Nanobody mutations at a loop and helix site on a RusA family nuclease

The chemical problem at this site was to satisfy polar and oily surfaces side by side. A loop offered exposed backbone groups with charged side chains nearby, while the neighbouring helix was largely hydrophobic. The target was a bacterial RusA family crossover junction endodeoxyribonuclease, and the binder was a 118-residue nanobody. Every structure and outcome here reflects a computer model's view of the interface, not a bench measurement.

Target sequence: MTRFEFIVDGPPISQQSRRRGKGKGLENWKKTVREEAEKYWSSEQKKASGWVMLQITYFYDSVEMDVDNIPKPIQDAINGLAYNDDSQVSDLLVRKRNLSGNFRIENMTPTLAEGFARGNEFLHIVVIDAPNQEVVT

Starting nanobody: EVKLVESGGGLVQPGGSLRLSCAASGFTFRPQYLGWYRQTPGKQRDLVADISDGGSPIYGDSVKGRFTISRDNTKNTVYLQMNSLKPEDTAVYYCAAIARRRRLKVYWGQGTQVTVSS

A model of the two together, with the target as the first chain:
Amino acid sequence: MTRFEFIVDGPPISQQSRRRGKGKGLENWKKTVREEAEKYWSSEQKKASGWVMLQITYFYDSVEMDVDNIPKPIQDAINGLAYNDDSQVSDLLVRKRNLSGNFRIENMTPTLAEGFARGNEFLHIVVIDAPNQEVVT
Amino acid sequence: EVKLVESGGGLVQPGGSLRLSCAASGFTFRPQYLGWYRQTPGKQRDLVADISDGGSPIYGDSVKGRFTISRDNTKNTVYLQMNSLKPEDTAVYYCAAIARRRRLKVYWGQGTQVTVSS
Repeated sequence: MTRFEFIVDGPPISQQSRRRGKGKGLENWKKTVREEAEKYWSSEQKKASGWVMLQITYFYDSVEMDVDNIPKPIQDAINGLAYNDDSQVSDLLVRKRNLSGNFRIENMTPTLAEGFARGNEFLHIVVIDAPNQEVVT
Repeated sequence: EVKLVESGGGLVQPGGSLRLSCAASGFTFRPQYLGWYRQTPGKQRDLVADISDGGSPIYGDSVKGRFTISRDNTKNTVYLQMNSLKPEDTAVYYCAAIARRRRLKVYWGQGTQVTVSS
């Protein structure tokens, strides 16, 4: 598949909010993620038929969250867009970076540049073909 | 004090050319990216072009092949050569630096008007 990427304003809503009976906020978050993803999905792109890697980077400012609480709502929200079923996600990279922390952007893209230009905390989400499934590195 | 000073904007006919310049000063470390964004009234700022401190450029889709970004790291200056200008390129063009002082953020110039009109 062609690389698919988008940004969405943060902060994300934790999957644990569902477990605590606060699922309305979580469903609104999923809707927001889906709506933003659809703005970046081109009618010329084809859904992935094979394994995919999902990469999520949370560029946070004031609202920190454990990385393991970030991906599930996002996977649910984008299911059926760039791939037909989230079972196709064989590789998941989730990371967070404090905007006050010390890091560099090595591979800037127009989409990521737009994220930084908005001036708020945000998530950068990428769907690509999975790495070689015959190896584990 | 961080400063981004743009120059080179103006009025030009369709098909014409302009060269924008932006001098960046007041950064402790060289900005990771220097670039240009543009804005029309009532709309968000759009990426025009960005270039890394290693010289790797990226372009917005609407300007690819017509605009060229370059960067002089000794002067901390970024340039935008704009060729084959169209009325749709009319906007305020903002110089931007993606740089770290205490945190990584975008620093903005005050903007320079580019008007493409017959």

Numbering runs sequentially along each chain, not by an antibody scheme. All mutations were in the binder, and "the baseline" means the best design at that point.

At the start, binder Gln32 and Tyr33 in CDR1 hydrogen-bonded to the target loop's backbone. In CDR2, Asp53 paired with target Arg104 and Ile58 lay against target Met108 to Pro110. CDR3 reached from target Asp61 and Leu99 across to target Phe116, while framework residues Tyr37, Leu47 and Trp108 rested on the helix.

1. Q32Y, I58K and Y59L together seemed to diminish predicted affinity greatly. Binder Gln32 had bonded to the backbone of target Phe103 and Ile105, Ile58 had covered target Met108 to Pro110, and Tyr59 had only grazed that proline. The mutant could not be placed reliably, so lost hydrogen bonds and a charge on an uncharged patch were only plausible causes.

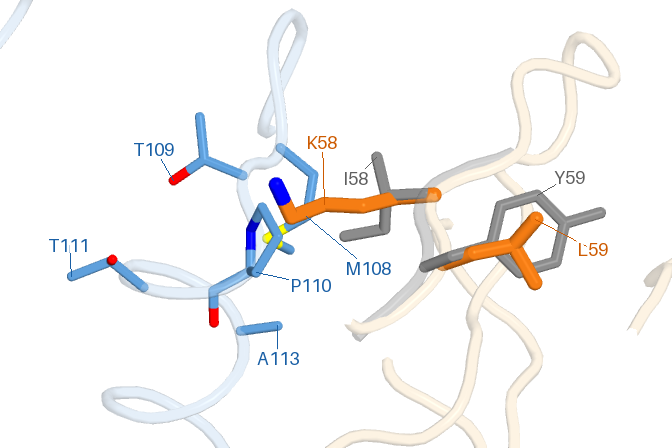
I58K and Y59L laid onto the baseline pose near target Met108 to Thr111 and Ala113, with old side chains gray, new ones orange and target residues blue. Only one of the repeated predictions is pictured each time, with dashes for its possible hydrogen bonds; the text counts only contacts that most of the models share.

2. The thing to know about Q32Y, I58V and R100P is that they sharply weakened the modelled interaction. Besides altering binder Gln32 and shortening Ile58, they removed the CDR3 arginine that had bonded to the backbone of target Ser100 and Gly101. No trustworthy complex emerged, and the blame could not be divided.

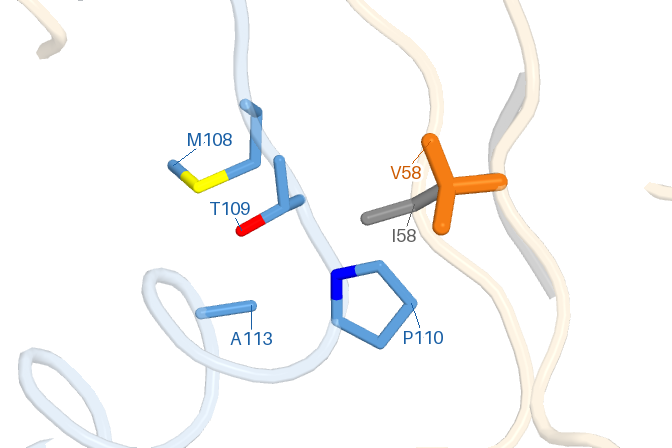
I58V laid onto the baseline pose beside target Met108, Thr109, Pro110 and Ala113.

3. Next to the baseline, the V106W mutant was predicted to bind worse. Val106 in CDR3 had sat against target Phe116 and Ala117. The tryptophan's position was uncertain, but its large ring system probably needed more room than the helix allowed.

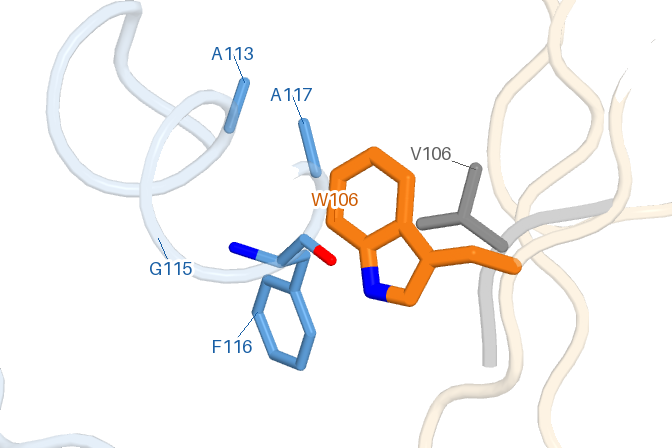
V106W overlaid on the baseline pose with target Ala113 and Gly115 to Ala117.

4. As for Y33Q, R100Y and L104Y, the binder ended up with worse predicted binding. Binder Tyr33 had both bonded to and leaned on target Ile105 and Met108, Arg100 had held the loop backbone, and Leu104 had nestled against target Phe103 and Phe116. Any of these contacts might have suffered, but no dependable structure showed which.

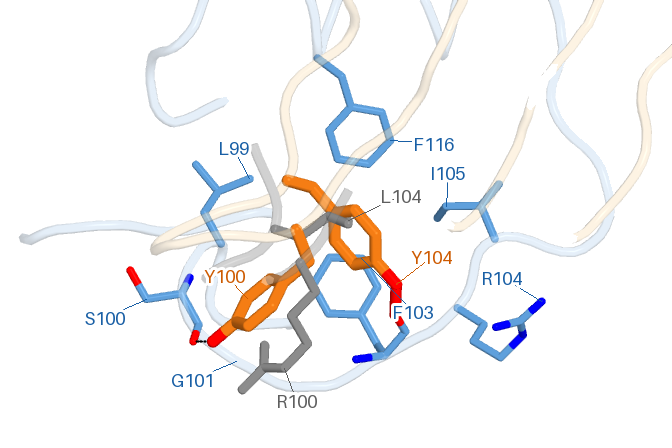
L104Y and R100Y with target Leu99 to Gly101, Phe103 to Ile105, and Phe116.

5. The binder with D53Y and L104A was a far weaker predicted hit than the baseline. Tyrosine could not reproduce binder Asp53's salt bridge to target Arg104, and alanine offered target Phe103 and Phe116 much less surface than leucine had. Both losses could have mattered, though the new binding mode stayed unresolved.

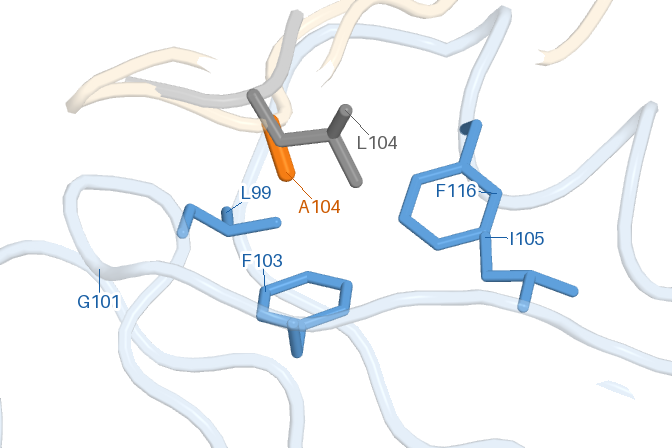
L104A with target Leu99, Gly101, Phe103, Ile105 and Phe116.

6. The expected effect of Q32N was that binding got much weaker. Asparagine kept the amide but was one methylene shorter. Although the mutant found no convincing placement, this lone mutation suggested that the amide needed glutamine's reach to meet the backbone of target Phe103 and Ile105.

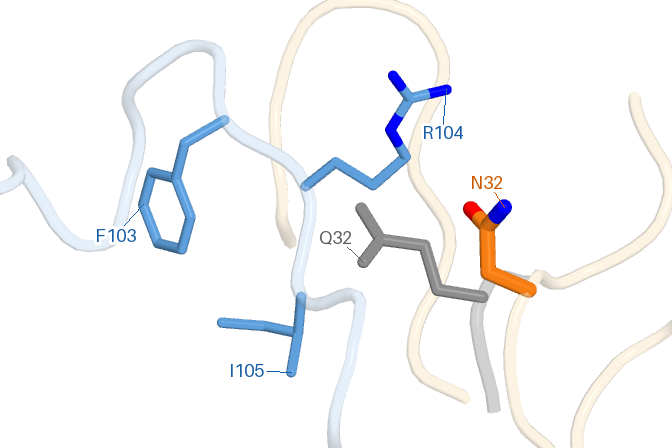
Q32N beside target Phe103, Arg104 and Ile105.

7. Q32L, R102M and V106Y seemed to cut computed affinity severely. Leucine lacked binder Gln32's hydrogen-bonding amide, and tyrosine added bulk against target Phe116 and Ala117, whereas Arg102 in CDR3 had merely brushed target Ser100. The complex was poorly defined, but the earlier single mutants cast suspicion on binder positions 32 and 106.

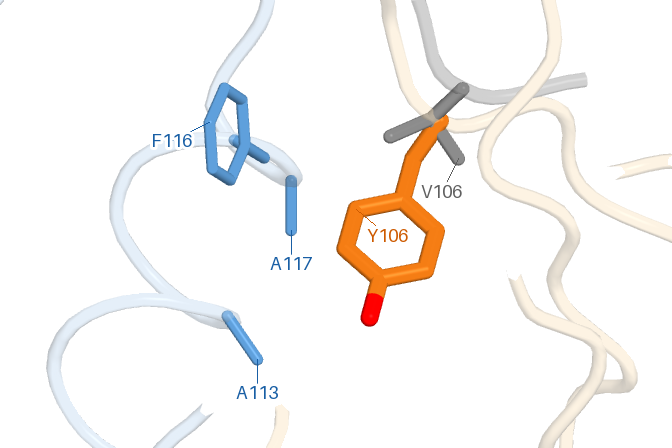
V106Y beside target Ala113, Phe116 and Ala117.

8. The thing to know about I98Q with R103K is that it greatly weakened the predicted interaction. In CDR3, Ile98 had hardly reached target Met108, while Arg103 had formed a salt bridge with target Asp61. Lysine kept the charge, and with no reliable geometry the contacts did not explain the drop.

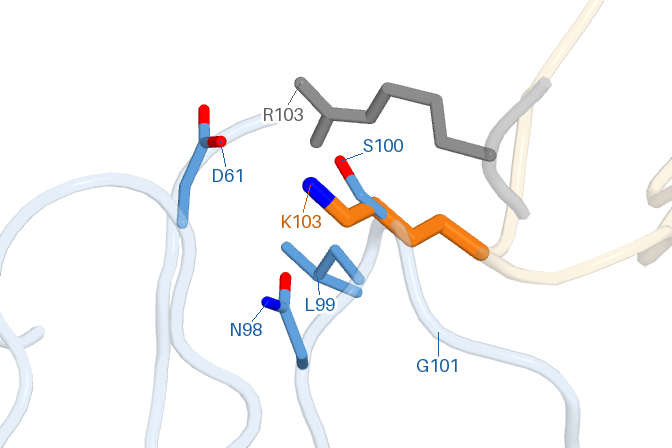
R103K overlaid on the baseline pose with target Asp61 and Asn98 to Gly101.

9. Next to the baseline, the Y33F, Y59I and R103W mutant was modelled as binding far worse. It lacked binder Tyr33's hydroxyl and the charge that had paired with target Asp61, while Tyr59 had been peripheral. Lost polar contacts were a reasonable guess, as this mutant also had no clear placement.

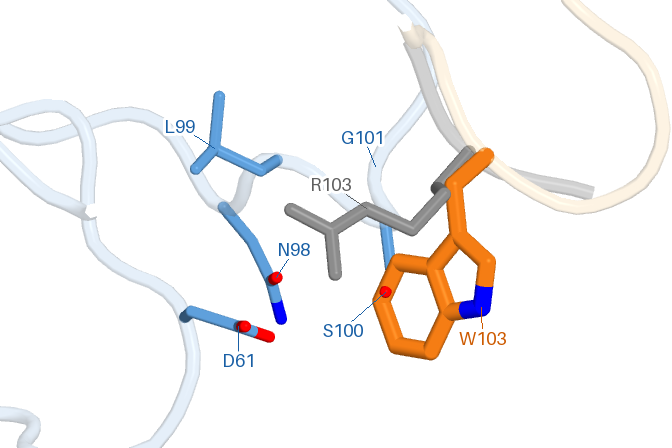
R103W overlaid on the baseline pose with target Asp61 and Asn98 to Gly101.

10. As for Q32W and Y59F, predicted binding ended up far worse, and the starting design remained the baseline. A bulky indole may have fitted poorly where binder Gln32 had met target Phe103 to Ile105. The structure was too uncertain to confirm that, or to clear Y59F beside target Pro110.

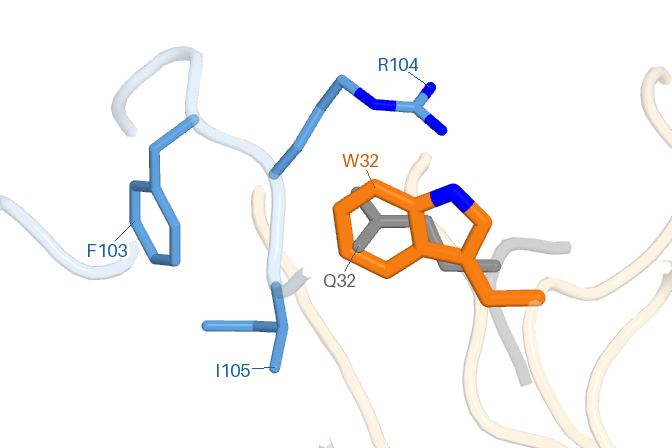
Q32W beside target Phe103, Arg104 and Ile105.

11. The binder with F29E, R100L and R102G was a stronger predicted hit and became the baseline. Binder Leu100 rested on target Asn102 in place of arginine's hydrogen bonds, and Gly102 bonded through its backbone to target Ser100. Position 29 in CDR1 made no lasting contact either way. Binder Tyr33 lost its bond to target Met108. Glycine's flexibility may have helped CDR3 settle, but no mutation was tested alone.

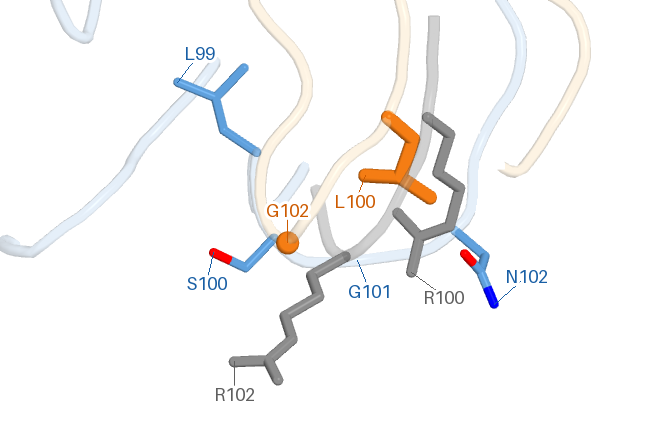
R100L and R102G with target Leu99 to Asn102.

12. The expected effect of Y33E, R103K and L104F was that binding got stronger, and all three were carried forward. The nanobody shifted, placing its Phe104 against target Leu99, Phe116 and Gly119 and bringing its Ile98 and Leu100 onto target Phe116. Binder Glu33 touched target Met108 but lacked tyrosine's bond to target Ile105, and the salt bridges to target Asp61 and Arg104 disappeared. The new hydrophobic packing perhaps outweighed those polar losses.

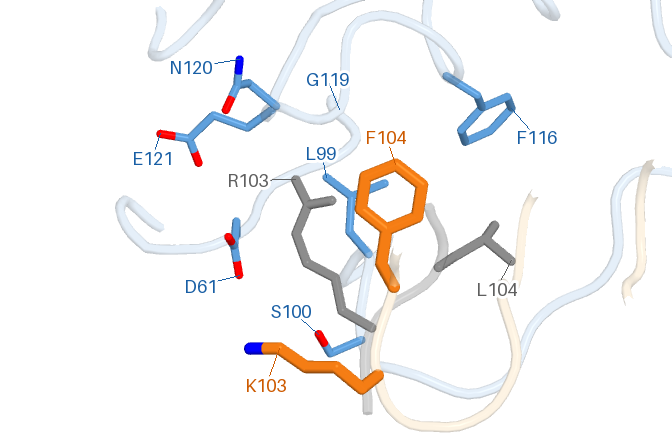
L104F and R103K with target Asp61, Leu99, Ser100, Phe116 and Gly119 to Glu121.

13. Q32Y, E33L and L100V seemed to diminish predicted affinity drastically. Binder Tyr32 kept the bond to target Ile105's backbone, and Leu33 touched target Met108 and Ala113. However, binder Val100 lost leucine's contact with target Phe116 and only skimmed target Phe103, while binder Tyr37 lost a backbone bond to target Ala113. Those losses may have exceeded anything gained in CDR1.

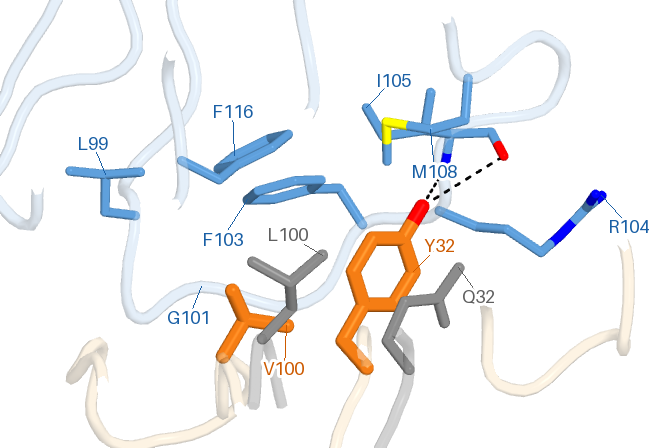
L100V and Q32Y with target Leu99, Gly101, Phe103 to Ile105, Met108 and Phe116.

14. The thing to know about I98L is that it strengthened the modelled interaction, so it was kept. Both isomers touched target Phe116, and the differences appeared elsewhere. Binder Gln32 regained its bond to target Phe103, and the salt bridges to target Arg104 and Asp61 returned, although binder Leu100 and Phe104 came off target Phe116. Moving the side chain's branch point apparently let this packing coexist with the polar contacts.

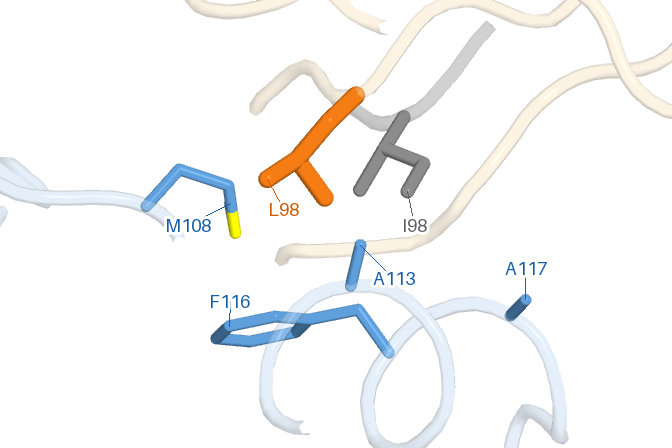
I98L with target Met108, Ala113, Phe116 and Ala117.

15. Next to the baseline, the I58T mutant was predicted to bind worse. Binder Ile58 had covered target Met108, Thr109 and Pro110, whereas the smaller, more polar threonine held no stable contact. The nanobody moved, and its Tyr37 left target Ala113 and Ala117 for Pro110. This suggested that the isoleucine helped fix the binder's orientation.

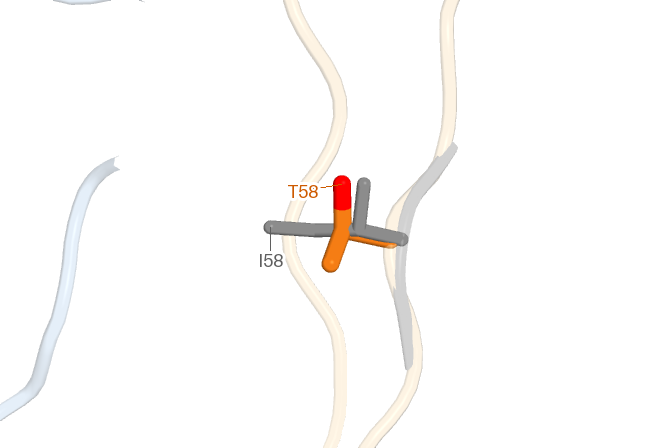
I58T with the old binder laid onto the new pose and no target residue near enough to draw.

16. As for Q32Y with K103R, predicted binding ended up about as good as before, and the baseline stayed. Binder Tyr32 bonded to target Asn102 instead of the Phe103 and Ile105 backbone. Binder Arg103 kept the salt bridge to target Asp61 and added a bond to target Gly119's backbone. A gain may have cancelled a loss, or both mutations may have been neutral.

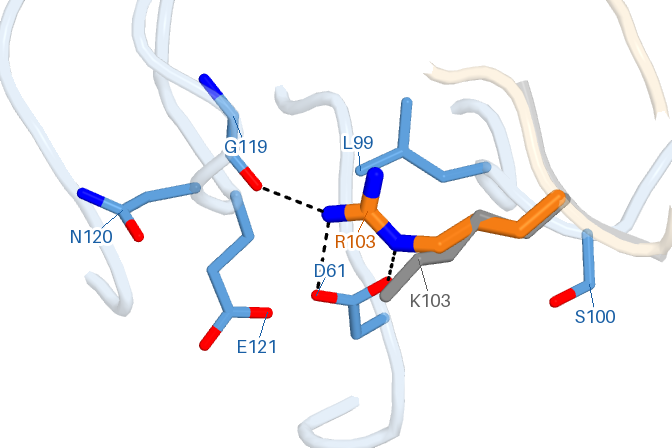
K103R with target Asp61, Leu99, Ser100 and Gly119 to Glu121.

17. The binder with D50N and K103R was a stronger predicted hit and became the baseline. Binder Arg103 again engaged both target Asp61 and Gly119, as suits a broad guanidinium group. Position 50 in CDR2 only grazed target Met108 before and after, and binder Gln32 lost its bond to target Ile105. Arginine gave the visible gain, but removing aspartate's charge could also have contributed.

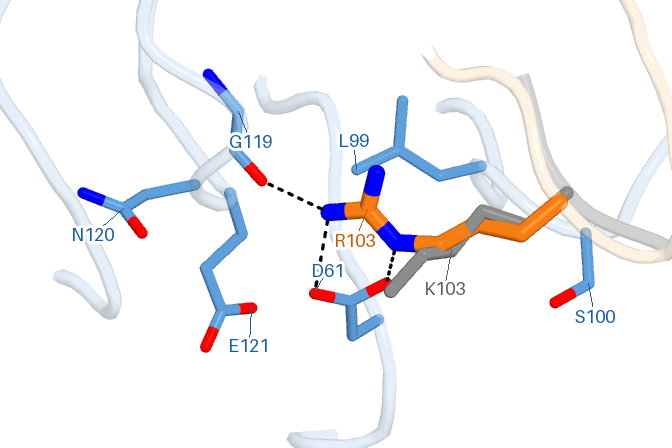
K103R beside target Asp61, Leu99, Ser100 and Gly119 to Glu121.

18. The expected effect of E33Y, L100R and F104L was that binding got stronger, and these returns to starting residues were kept. Binder Tyr33 and Gln32 both regained bonds to target Ile105's backbone. Binder Leu104 kept the backbone pairing with target Leu99 and reached target Phe116, while Arg100 only skimmed the loop and Gly102 lost its bond to target Ser100. The restored contacts plausibly explained the gain, though the mutations were not separated.

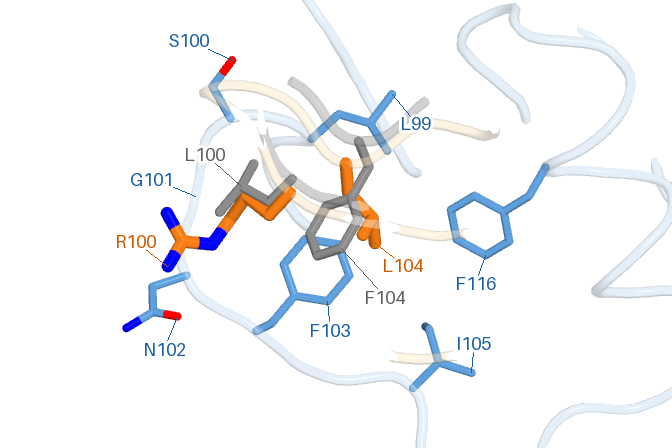
F104L and L100R with target Leu99 to Phe103, Ile105 and Phe116.

Mutant 18 was the best design overall, with a confidently modelled interface and far better predicted binding than the start. Its net mutations were F29E, D50N, I98L and R102G.

Its sequence: EVKLVESGGGLVQPGGSLRLSCAASGFTERPQYLGWYRQTPGKQRDLVANISDGGSPIYGDSVKGRFTISRDNTKNTVYLQMNSLKPEDTAVYYCAALARRGRLKVYWGQGTQVTVSS

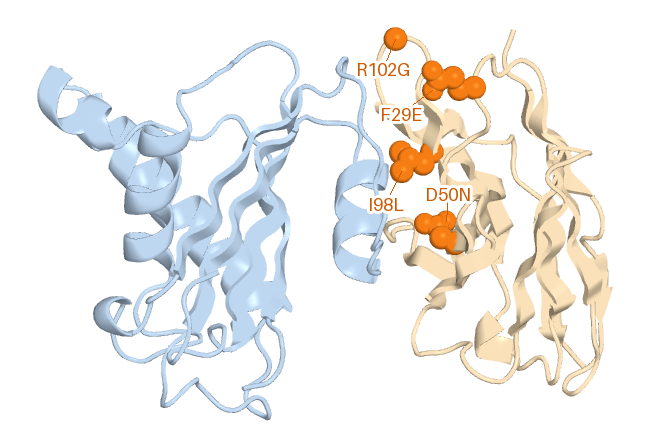
The whole final complex, with the target pale blue, the binder pale orange and side chains that differ from the start as orange spheres.

Against the target loop, the predictions favored hydrogen-bonding side chains with enough reach: binder Gln32 for the backbone of target Phe103 and Ile105, and Tyr33 to bond to target Ile105 while covering Met108. They also favored complementary charges, with binder Asp53 facing target Arg104 and binder Arg103 facing target Asp61. These were preferences, since one improved mutant did without Tyr33 and those salt bridges.

On the hydrophobic surface, they favored medium-sized aliphatic residues: binder Leu98, Leu104 and Val106 around target Phe116, and binder Ile58 over target Met108 to Pro110, with the framework lying along the helix. The clearest things to avoid in the binder were a shortened amide at 32, a small polar residue at 58 and a bulky aromatic at 106, each of which lowered predicted binding on its own.